Side-chain requirements of a minibinder for a bacterial thioredoxin-like protein

A surface made largely of loops offers a binder an awkward mixture of exposed backbone, small hydrophobic patches and scattered charges. Covering it means burying carbon without stranding polar groups. The target here, a bacterial thioredoxin-like fold domain-containing protein, presents such a surface to a 64-residue helical minibinder. Binding has not been measured, and every structure and effect described is a computational prediction.

Target sequence: MSSNNKSLDDYEVTMLVLDGCGHCADAKEKLKDRIASGKIKIGNLSNDESARKLAALHNVKGAPTLILKDKTTNFTEACNISPDGKRAVCKHNKVDL

Starting binder sequence: MFRFTDEEEAARFVARLERLLRENGFGEEDLARFRREARRNPERLLIVLLKWYGRIERRRAAAA

Backbone model:
Amino acid sequence: MSSNNKSLDDYEVTMLVLDGCGHCADAKEKLKDRIASGKIKIGNLSNDESARKLAALHNVKGAPTLILKDKTTNFTEACNISPDGKRAVCKHNKVDL
Amino acid sequence: MFRFTDEEEAARFVARLERLLRENGFGEEDLARFRREARRNPERLLIVLLKWYGRIERRRAAAA
């Protein structure tokens, strides 16, 4: 998978989380500044139907999962957060967080 | 990354949702159905959890 020239600001980003998920808590801490600034929005799978519909649409099988929507093309895909929290790793893109 | 292939982790999430179902008025028939669905396929566990979280949400909305 090749990298591209796009940055985080080129995407609308939602972090899908689940209550009781330690990995989700870890990801929230690592990305707290992005969440506080609104660059990453939280979709809670335990209590938010819109988040659950988004997870179903993208066949999400784990949490946390980032959903990245390209603001220009509207292309949207589910991504894993790298272990250090610094990148979103997707099938078609790799984006610095 | 959270993965439902770890049997102990999966059991914790199943137990958590069982408690929530009981707290929200679901009976033993519903709990038995949830347990059966949750045991069926580890790769589908998140899908099953999301289905049942949705049911809790609808029950809460109907009670409001």
């Amino acid at each position: 998978m090749s990298s591209n020239n796009k940055s985080l600001d080129d995407y609308e980003v939602t972090m899908l989380v689940l209550d009781g998920c330690g990995h989700c808590a870890d990801a929230k801490e690592k990305l707290k500044d992005r969440i506080a600034s609104g660059k990453i929005k939280i979709g809670n799978l335990s209590n938010d139907e819109s988040a659950r519909k988004l997870a179903a649409l993208h066949n999400v099988k784990g949490a946390p999962t980032l959903i990245l929507k390209d603001k220009t093309t509207n292309f949207t895909e589910a991504c894993n957060i790298s272990p250090d929290g610094k990148r979103a790793v997707c099938k078609h893109n790799k984006v610095d967080l | 990354m959270f993965r439902f292939t770890d049997e102990e982790e999966a059991a914790r999430f199943v137990a958590r949702l069982e408690r929530l179902l009981r707290e929200n008025g679901f009976g033993e028939e519903d709990l038995a159905r949830f347990r059966r669905e949750a045991r069926r396929n580890p790769e589908r566990l998140l899908i099953v959890l999301l289905k049942w979280y949705g049911r809790i949400e609808r029950r809460r909305a109907a009670a409001a």

Residues belong to the binder unless identified as the target's. Each design is built from and compared with the template, the best design up to that point. Initially, the binder's first helix lies against target Leu18 to Cys21, its third helix spans target Leu45, Ser46, Arg52 and Val60 to Gly62, and its N-terminal loop meets target Ala63 and Asn80.

Adding p.Glu9Ser/p.Arg16Ala to the binder is expected to make binding much weaker. In the template's first helix, Glu9 grazes target His23 and Arg16 rests against target Asp19. The variant cannot be placed reliably on the target. Shortening both charged side chains may remove useful reach, but their effects cannot be separated, and the design is set aside.

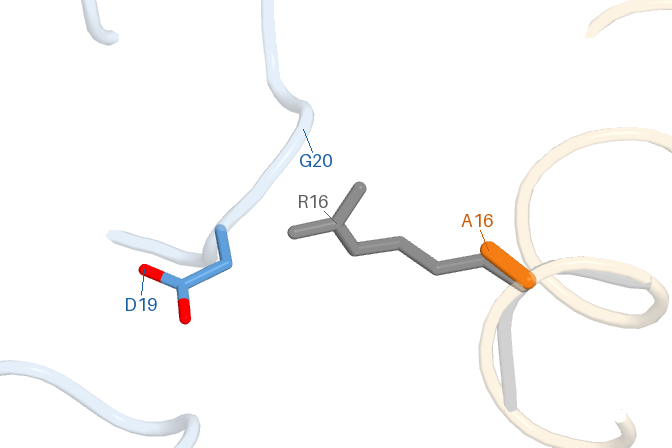
Mutation p.Arg16Ala, overlaid on the template's pose near target Asp19 and Gly20, with the old side chain gray, the new one orange and target residues blue. Dashes in these pictures mark polar contacts in a single prediction; the text follows the consensus of the predictions, so the two can differ.

The p.Met1Asn/p.Phe2Asn/p.Phe13Val variant is predicted to leave the binder better able to bind. Position 1 releases target Asn80, while Asn2 keeps the backbone hydrogen bond to target Ala63 and adds hydrogen bonds to target Asn80 and the Pro64 backbone. Val13 retains target Leu18 and Cys21 but gives up Gly20. Glu9 now lies against target Cys21 and Gly22, hydrogen-bonding to the latter's backbone. A polar terminus and less bulk on the first helix plausibly suit these loops, and all three mutations enter the template.

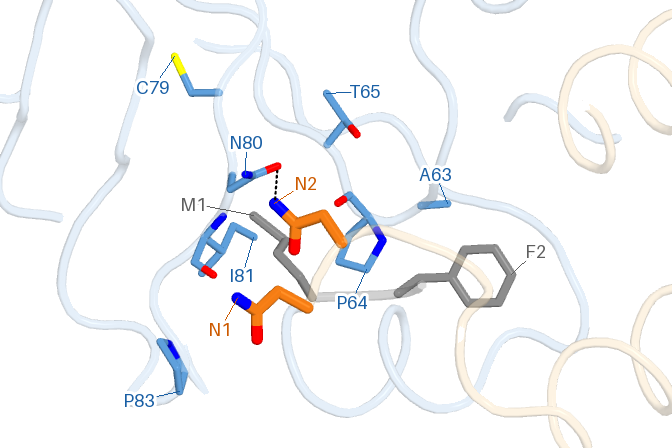
Mutations p.Met1Asn/p.Phe2Asn near target Ala63, Pro64 and Asn80, with the old binder overlaid on the new pose.

For p.Arg3Asn/p.Leu50Ile, the prediction is an improvement. Arg3, in the N-terminal loop, skims target Lys61 and Gly62, whereas Asn3 skims only Gly62. On the third helix, Ile50 keeps leucine's contact with target Arg52 but loses Leu45. The contacts do not explain the gain, although removing a positive charge near a lysine could help. This design becomes the template.

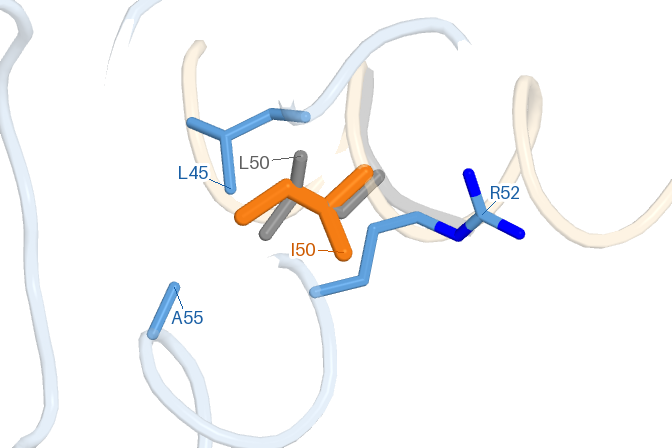
Mutation p.Leu50Ile beside target Leu45, Arg52 and Ala55.

Introducing p.Asn3Met/p.Glu57Tyr should weaken predicted binding greatly. Met3 reaches target Leu18 and forms a backbone hydrogen bond with target Ala63, but Val13 loses Leu18. On the third helix, Tyr57 trades glutamate's salt bridge to target Arg52 for packing against target Ser46 and Asn47. The new contacts apparently fail to repay those lost, and neither mutation is kept.

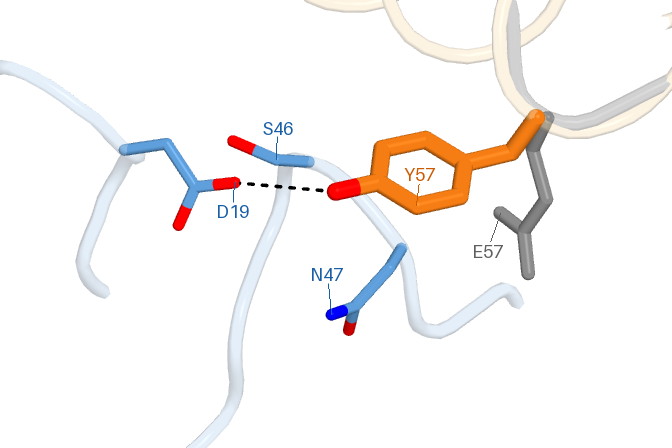
Mutation p.Glu57Tyr near target Asp19, Ser46 and Asn47, with the old binder overlaid on the new pose.

With p.Arg12Tyr/p.Tyr53Val, the binder is predicted to be far less able to bind. Arg12 sits at the margin near target Gly20, while Tyr53 on the third helix covers target Leu18 and Ser46. No dependable arrangement emerges for the variant. Valine probably cannot fill the ring's space, though added bulk at position 12 may also matter. The template stands.

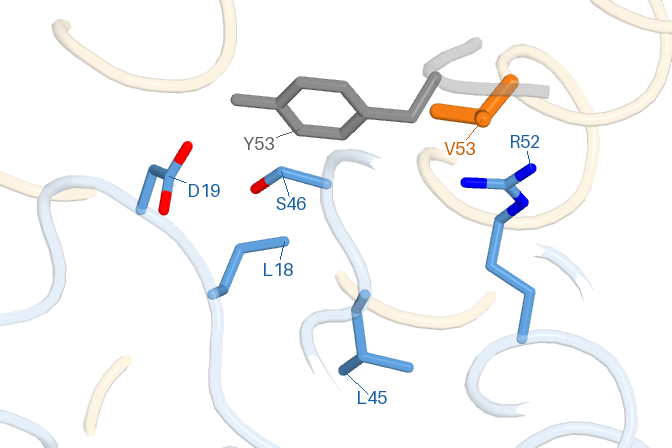
Mutation p.Tyr53Val near target Leu18, Leu45, Ser46 and Arg52.

The pair p.Val13Ile/p.Glu43Tyr is a probable wash in the model. Isoleucine, branched near the backbone like valine, preserves the contacts with target Leu18 and Cys21. Position 43 on the third helix only brushes target Lys61 in either form. Asn2 gains target His23, while Glu9 loses target Cys21 and a hydrogen bond to the His23 backbone. These shifts may cancel, and the template is retained.

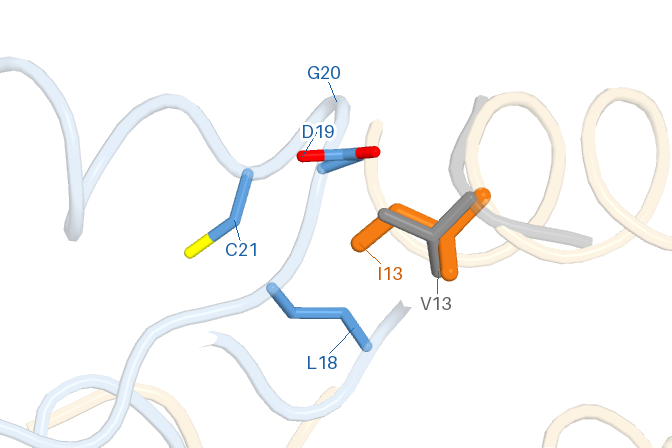
Mutation p.Val13Ile beside target Leu18 to Cys21.

Adding p.Val13Leu/p.Arg16Thr is expected to make binding weaker. Leu13 holds target Leu18 but exchanges Cys21 for Gly20. Thr16 has no lasting contact, where arginine forms a salt bridge with target Asp19. Phe4 gains target Leu18, but Glu9 loses target His23, suggesting that the first helix seats less well. The pair is not adopted.

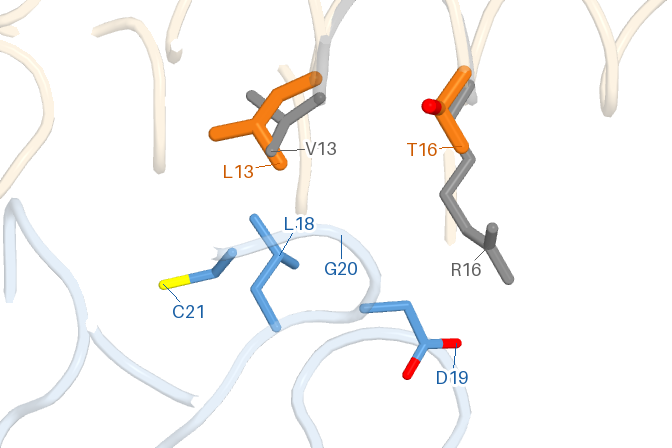
Mutations p.Val13Leu/p.Arg16Thr beside target Leu18 to Cys21.

The p.Leu46Ile/p.Tyr53Leu variant is predicted to be much less able to bind. On the third helix, Leu46 nestles among target Leu45, Val60, Lys61 and Gly62, and isoleucine keeps these and adds Ala63. Leu53 retains target Ser46 but loses Leu18, which Phe4 now touches. Loss of the aromatic ring or altered branching at position 46 could be responsible, and both mutations are dropped.

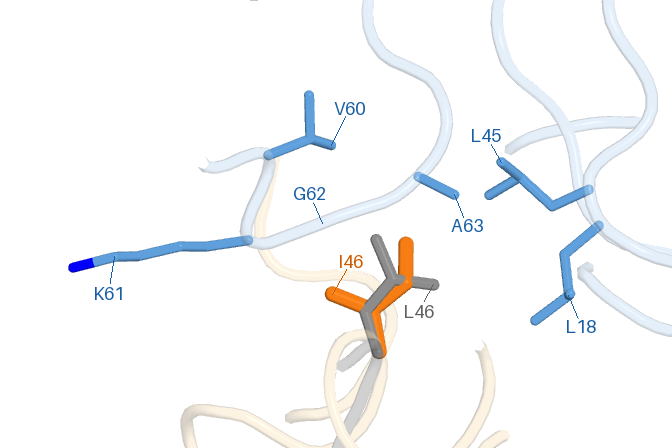
Mutation p.Leu46Ile among target Leu45 and Val60 to Ala63.

For p.Ile50Lys/p.Glu57Leu, the computed outcome is a large impairment. Both template residues engage target Arg52, Ile50 through packing and Glu57 through charge. The variant has no convincing bound structure. It puts a cation near the arginine while removing the compensating anion, a likely source of repulsion, and is not carried forward.

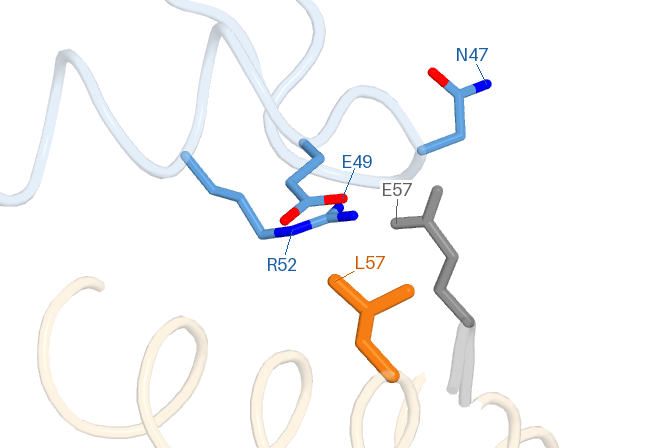
Mutation p.Glu57Leu near target Asn47, Glu49 and Arg52.

Introducing p.Val13Ala/p.Leu49Val/p.Tyr53His is expected to weaken binding sharply. Ala13 loses target Cys21 and scarcely reaches target Leu18. His53 also loses Leu18, although it stays against target Ser46 and hydrogen-bonds to its backbone. Phe4 and Val49, the latter replacing a marginal leucine on the third helix, now contact target Leu18 but seem to be poor substitutes. The template is unchanged.

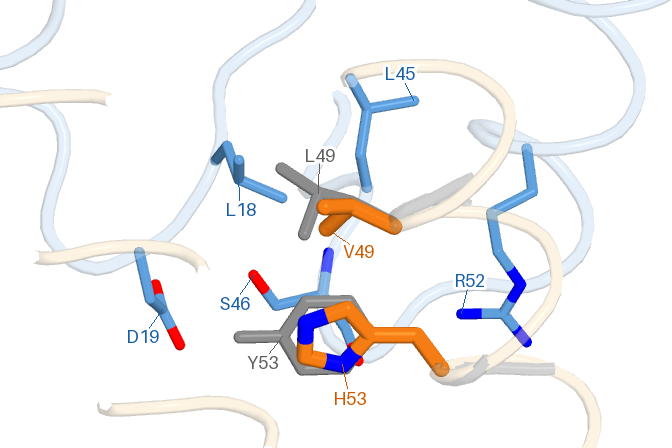
Mutations p.Leu49Val/p.Tyr53His near target Leu18, Ser46 and Arg52.

With p.Val13Gln/p.Glu43Trp/p.Leu46Thr, the binder is modelled as far less able to bind. Gln13 exchanges valine's packing for hydrogen bonds to the backbone of target Asp19 and Gly20. Thr46 hydrogen-bonds to the target Lys61 backbone but releases target Leu45 and Val60. Trp43 stays peripheral, and Glu9 loses its hydrogen bond to target His23. Polar bonds, which compete with water, probably cannot replace the lost hydrophobic packing, and the design is discarded.

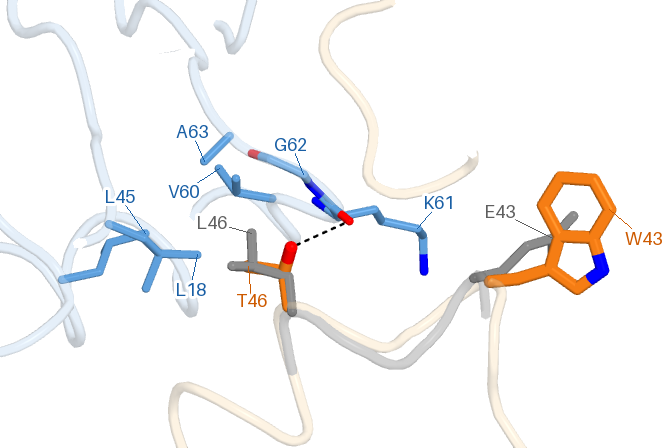
Mutations p.Glu43Trp/p.Leu46Thr near target Leu45 and Val60 to Gly62.

The pair p.Asn3Leu/p.Glu9Lys gives a large predicted impairment. Leu3 gains target Cys21 and Ala63. Lys9 touches only target His23, whereas Glu9 lies along target Cys21 to His23 and hydrogen-bonds to the Gly22 and His23 backbone. These residues begin a helix, where free backbone NH groups generally favor a carboxylate over a cation, so the charge reversal is a plausible cause. Neither mutation is kept.

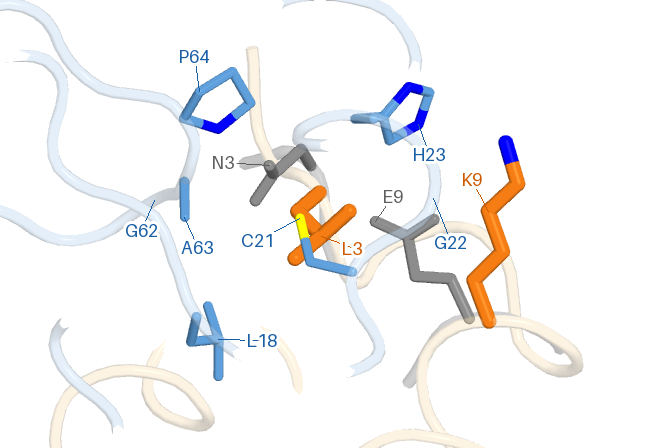
Mutations p.Asn3Leu/p.Glu9Lys near target Cys21 to His23 and Ala63.

Adding p.Glu43Ile/p.Ile50Lys/p.Tyr53His should make predicted binding much weaker. The model finds no settled placement for this design. Glu43 has little contact to lose, so likelier causes are the lysine near target Arg52 and the smaller ring replacing tyrosine over target Leu18. Both also occur in earlier impaired designs, though never alone. The template is retained.

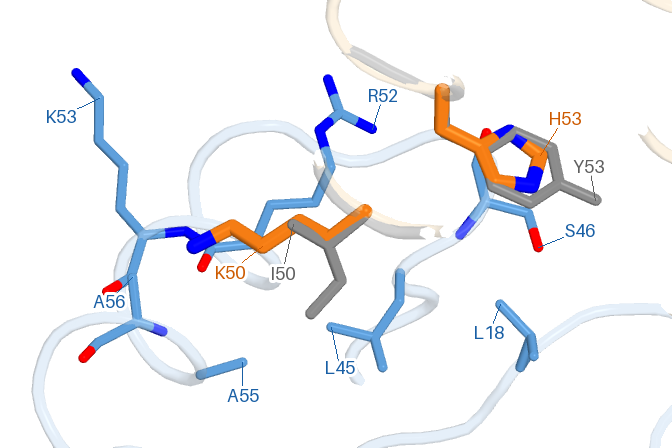
Mutations p.Ile50Lys/p.Tyr53His, overlaid on the template's pose near target Leu18, Ser46 and Arg52.

The p.Asn3Leu/p.Leu46Gln variant is predicted to be far less able to bind, and its position on the target is uncertain. Asn3 is only loosely associated with target Gly62, but Leu46 covers target Leu45 and Val60. A polar amide probably suits that patch poorly, although Leu3 may share the cost. The design is set aside.

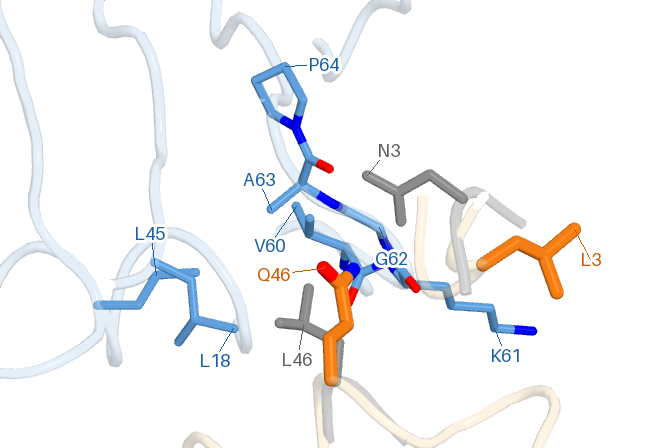
Mutations p.Asn3Leu/p.Leu46Gln, overlaid on the template's pose near target Leu45 and Val60 to Pro64.

For p.Val14Ile/p.Glu29Arg, the prediction is little change. Position 14 on the first helix and position 29 on the second have no persistent target contact before or after mutation, which probably explains why even a charge reversal passes unnoticed. The template stays as it is.

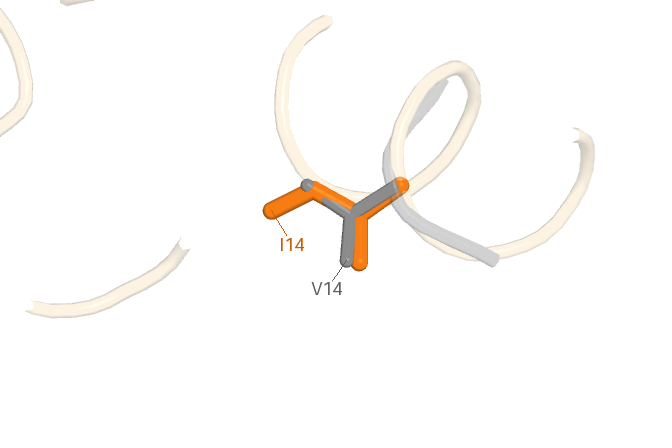
Mutation p.Val14Ile, with no target residue close enough to be drawn.

Introducing p.Glu9Asn/p.Leu46Ile is expected to weaken binding greatly. The shorter, neutral Asn9 still touches target His23 and hydrogen-bonds to the target Gly22 backbone, but loses the bond to His23 and the packing on Cys21 and Gly22. Ile46 keeps leucine's partners, while Val13 loses target Leu18. The first helix appears less well anchored, though an effect of Ile46 cannot be excluded. The pair is dropped.

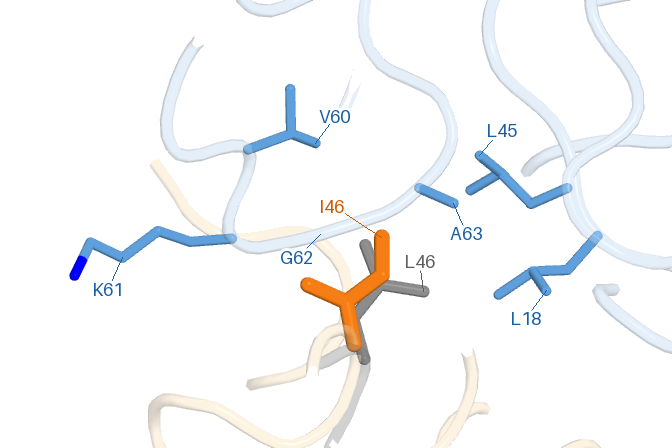
Mutation p.Leu46Ile near target Leu18, Leu45 and Val60 to Gly62.

With p.Asn3Phe/p.Arg16Pro/p.Leu46Arg, the binder is predicted to be much less able to bind, and no reliable complex is obtained. Phe3 adds bulk near target Gly62. Pro16 removes the salt bridge to target Asp19 and may distort the first helix, while Arg46 brings charge to the hydrophobic patch beside target Lys61. Any of these could contribute, and none is kept.

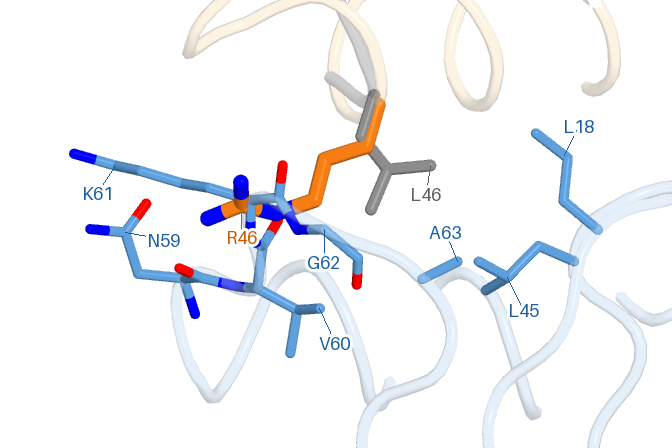
Mutation p.Leu46Arg, overlaid on the template's pose near target Leu45, Val60 and Lys61.

The pair p.Arg16Thr/p.Glu57Asp yields a predicted improvement. Thr16 gives up the salt bridge but fits against target Asp19 and Gly20, and the shorter Asp57 preserves the salt bridge to target Arg52. Asn2 gains packing on target Ala63, and Tyr53 gains a hydrogen bond to target Ser46 while leaving Leu18. Thr16 has no such contacts in the weaker design with Leu13, so its value probably depends on its neighbors. Both mutations enter the template.

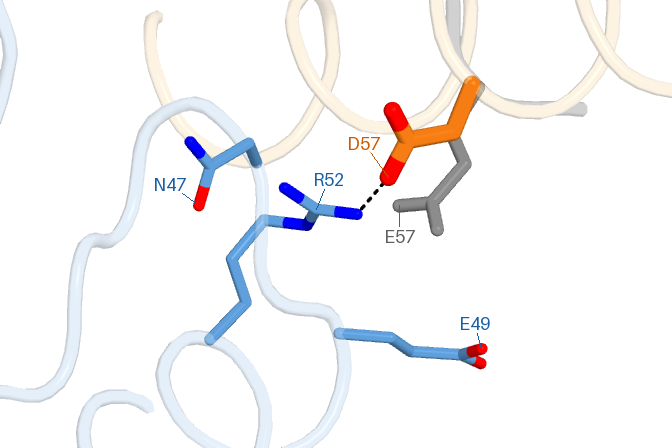
Mutation p.Glu57Asp near target Asn47, Glu49 and Arg52.

This template is the best design overall, with a confidently modelled interface and a large predicted gain over the start. It carries p.Met1Asn/p.Phe2Asn/p.Arg3Asn/p.Phe13Val/p.Arg16Thr/p.Leu50Ile/p.Glu57Asp.

Final binder sequence: NNNFTDEEEAARVVATLERLLRENGFGEEDLARFRREARRNPERLLIVLIKWYGRIDRRRAAAA

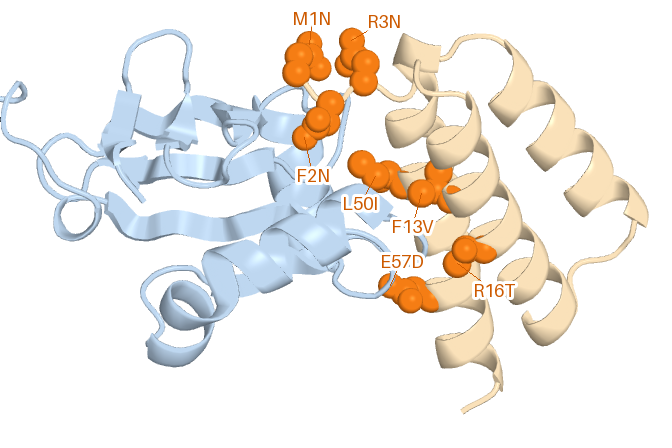
The final complex, with the target pale blue, the binder pale orange and side chains that differ from the start shown as orange spheres.

Because every design changes several residues, the preferences at individual positions remain inferences. The predictions favor Asn2 along the backbone of target Ala63 and Pro64, and Glu9 at the start of the target helix at Gly22 and His23. They favor valine or isoleucine at position 13 over target Leu18 and Cys21, with threonine acceptable at position 16 alongside Val13. On the third helix, they favor Leu46 against target Leu45 and Val60 to Gly62, Leu49 against target Leu18, and tyrosine at position 53 against target Ser46. Target Arg52 is best met by a hydrophobic residue at position 50 and an acid at position 57.

The predictions disfavor large hydrophobic residues at position 3, replacing Glu9, Leu46 or Tyr53, placing lysine at position 50, and removing the negative charge at position 57. Trading hydrophobic packing at positions 13 and 46 for extra hydrogen bonds also appears to be a poor exchange.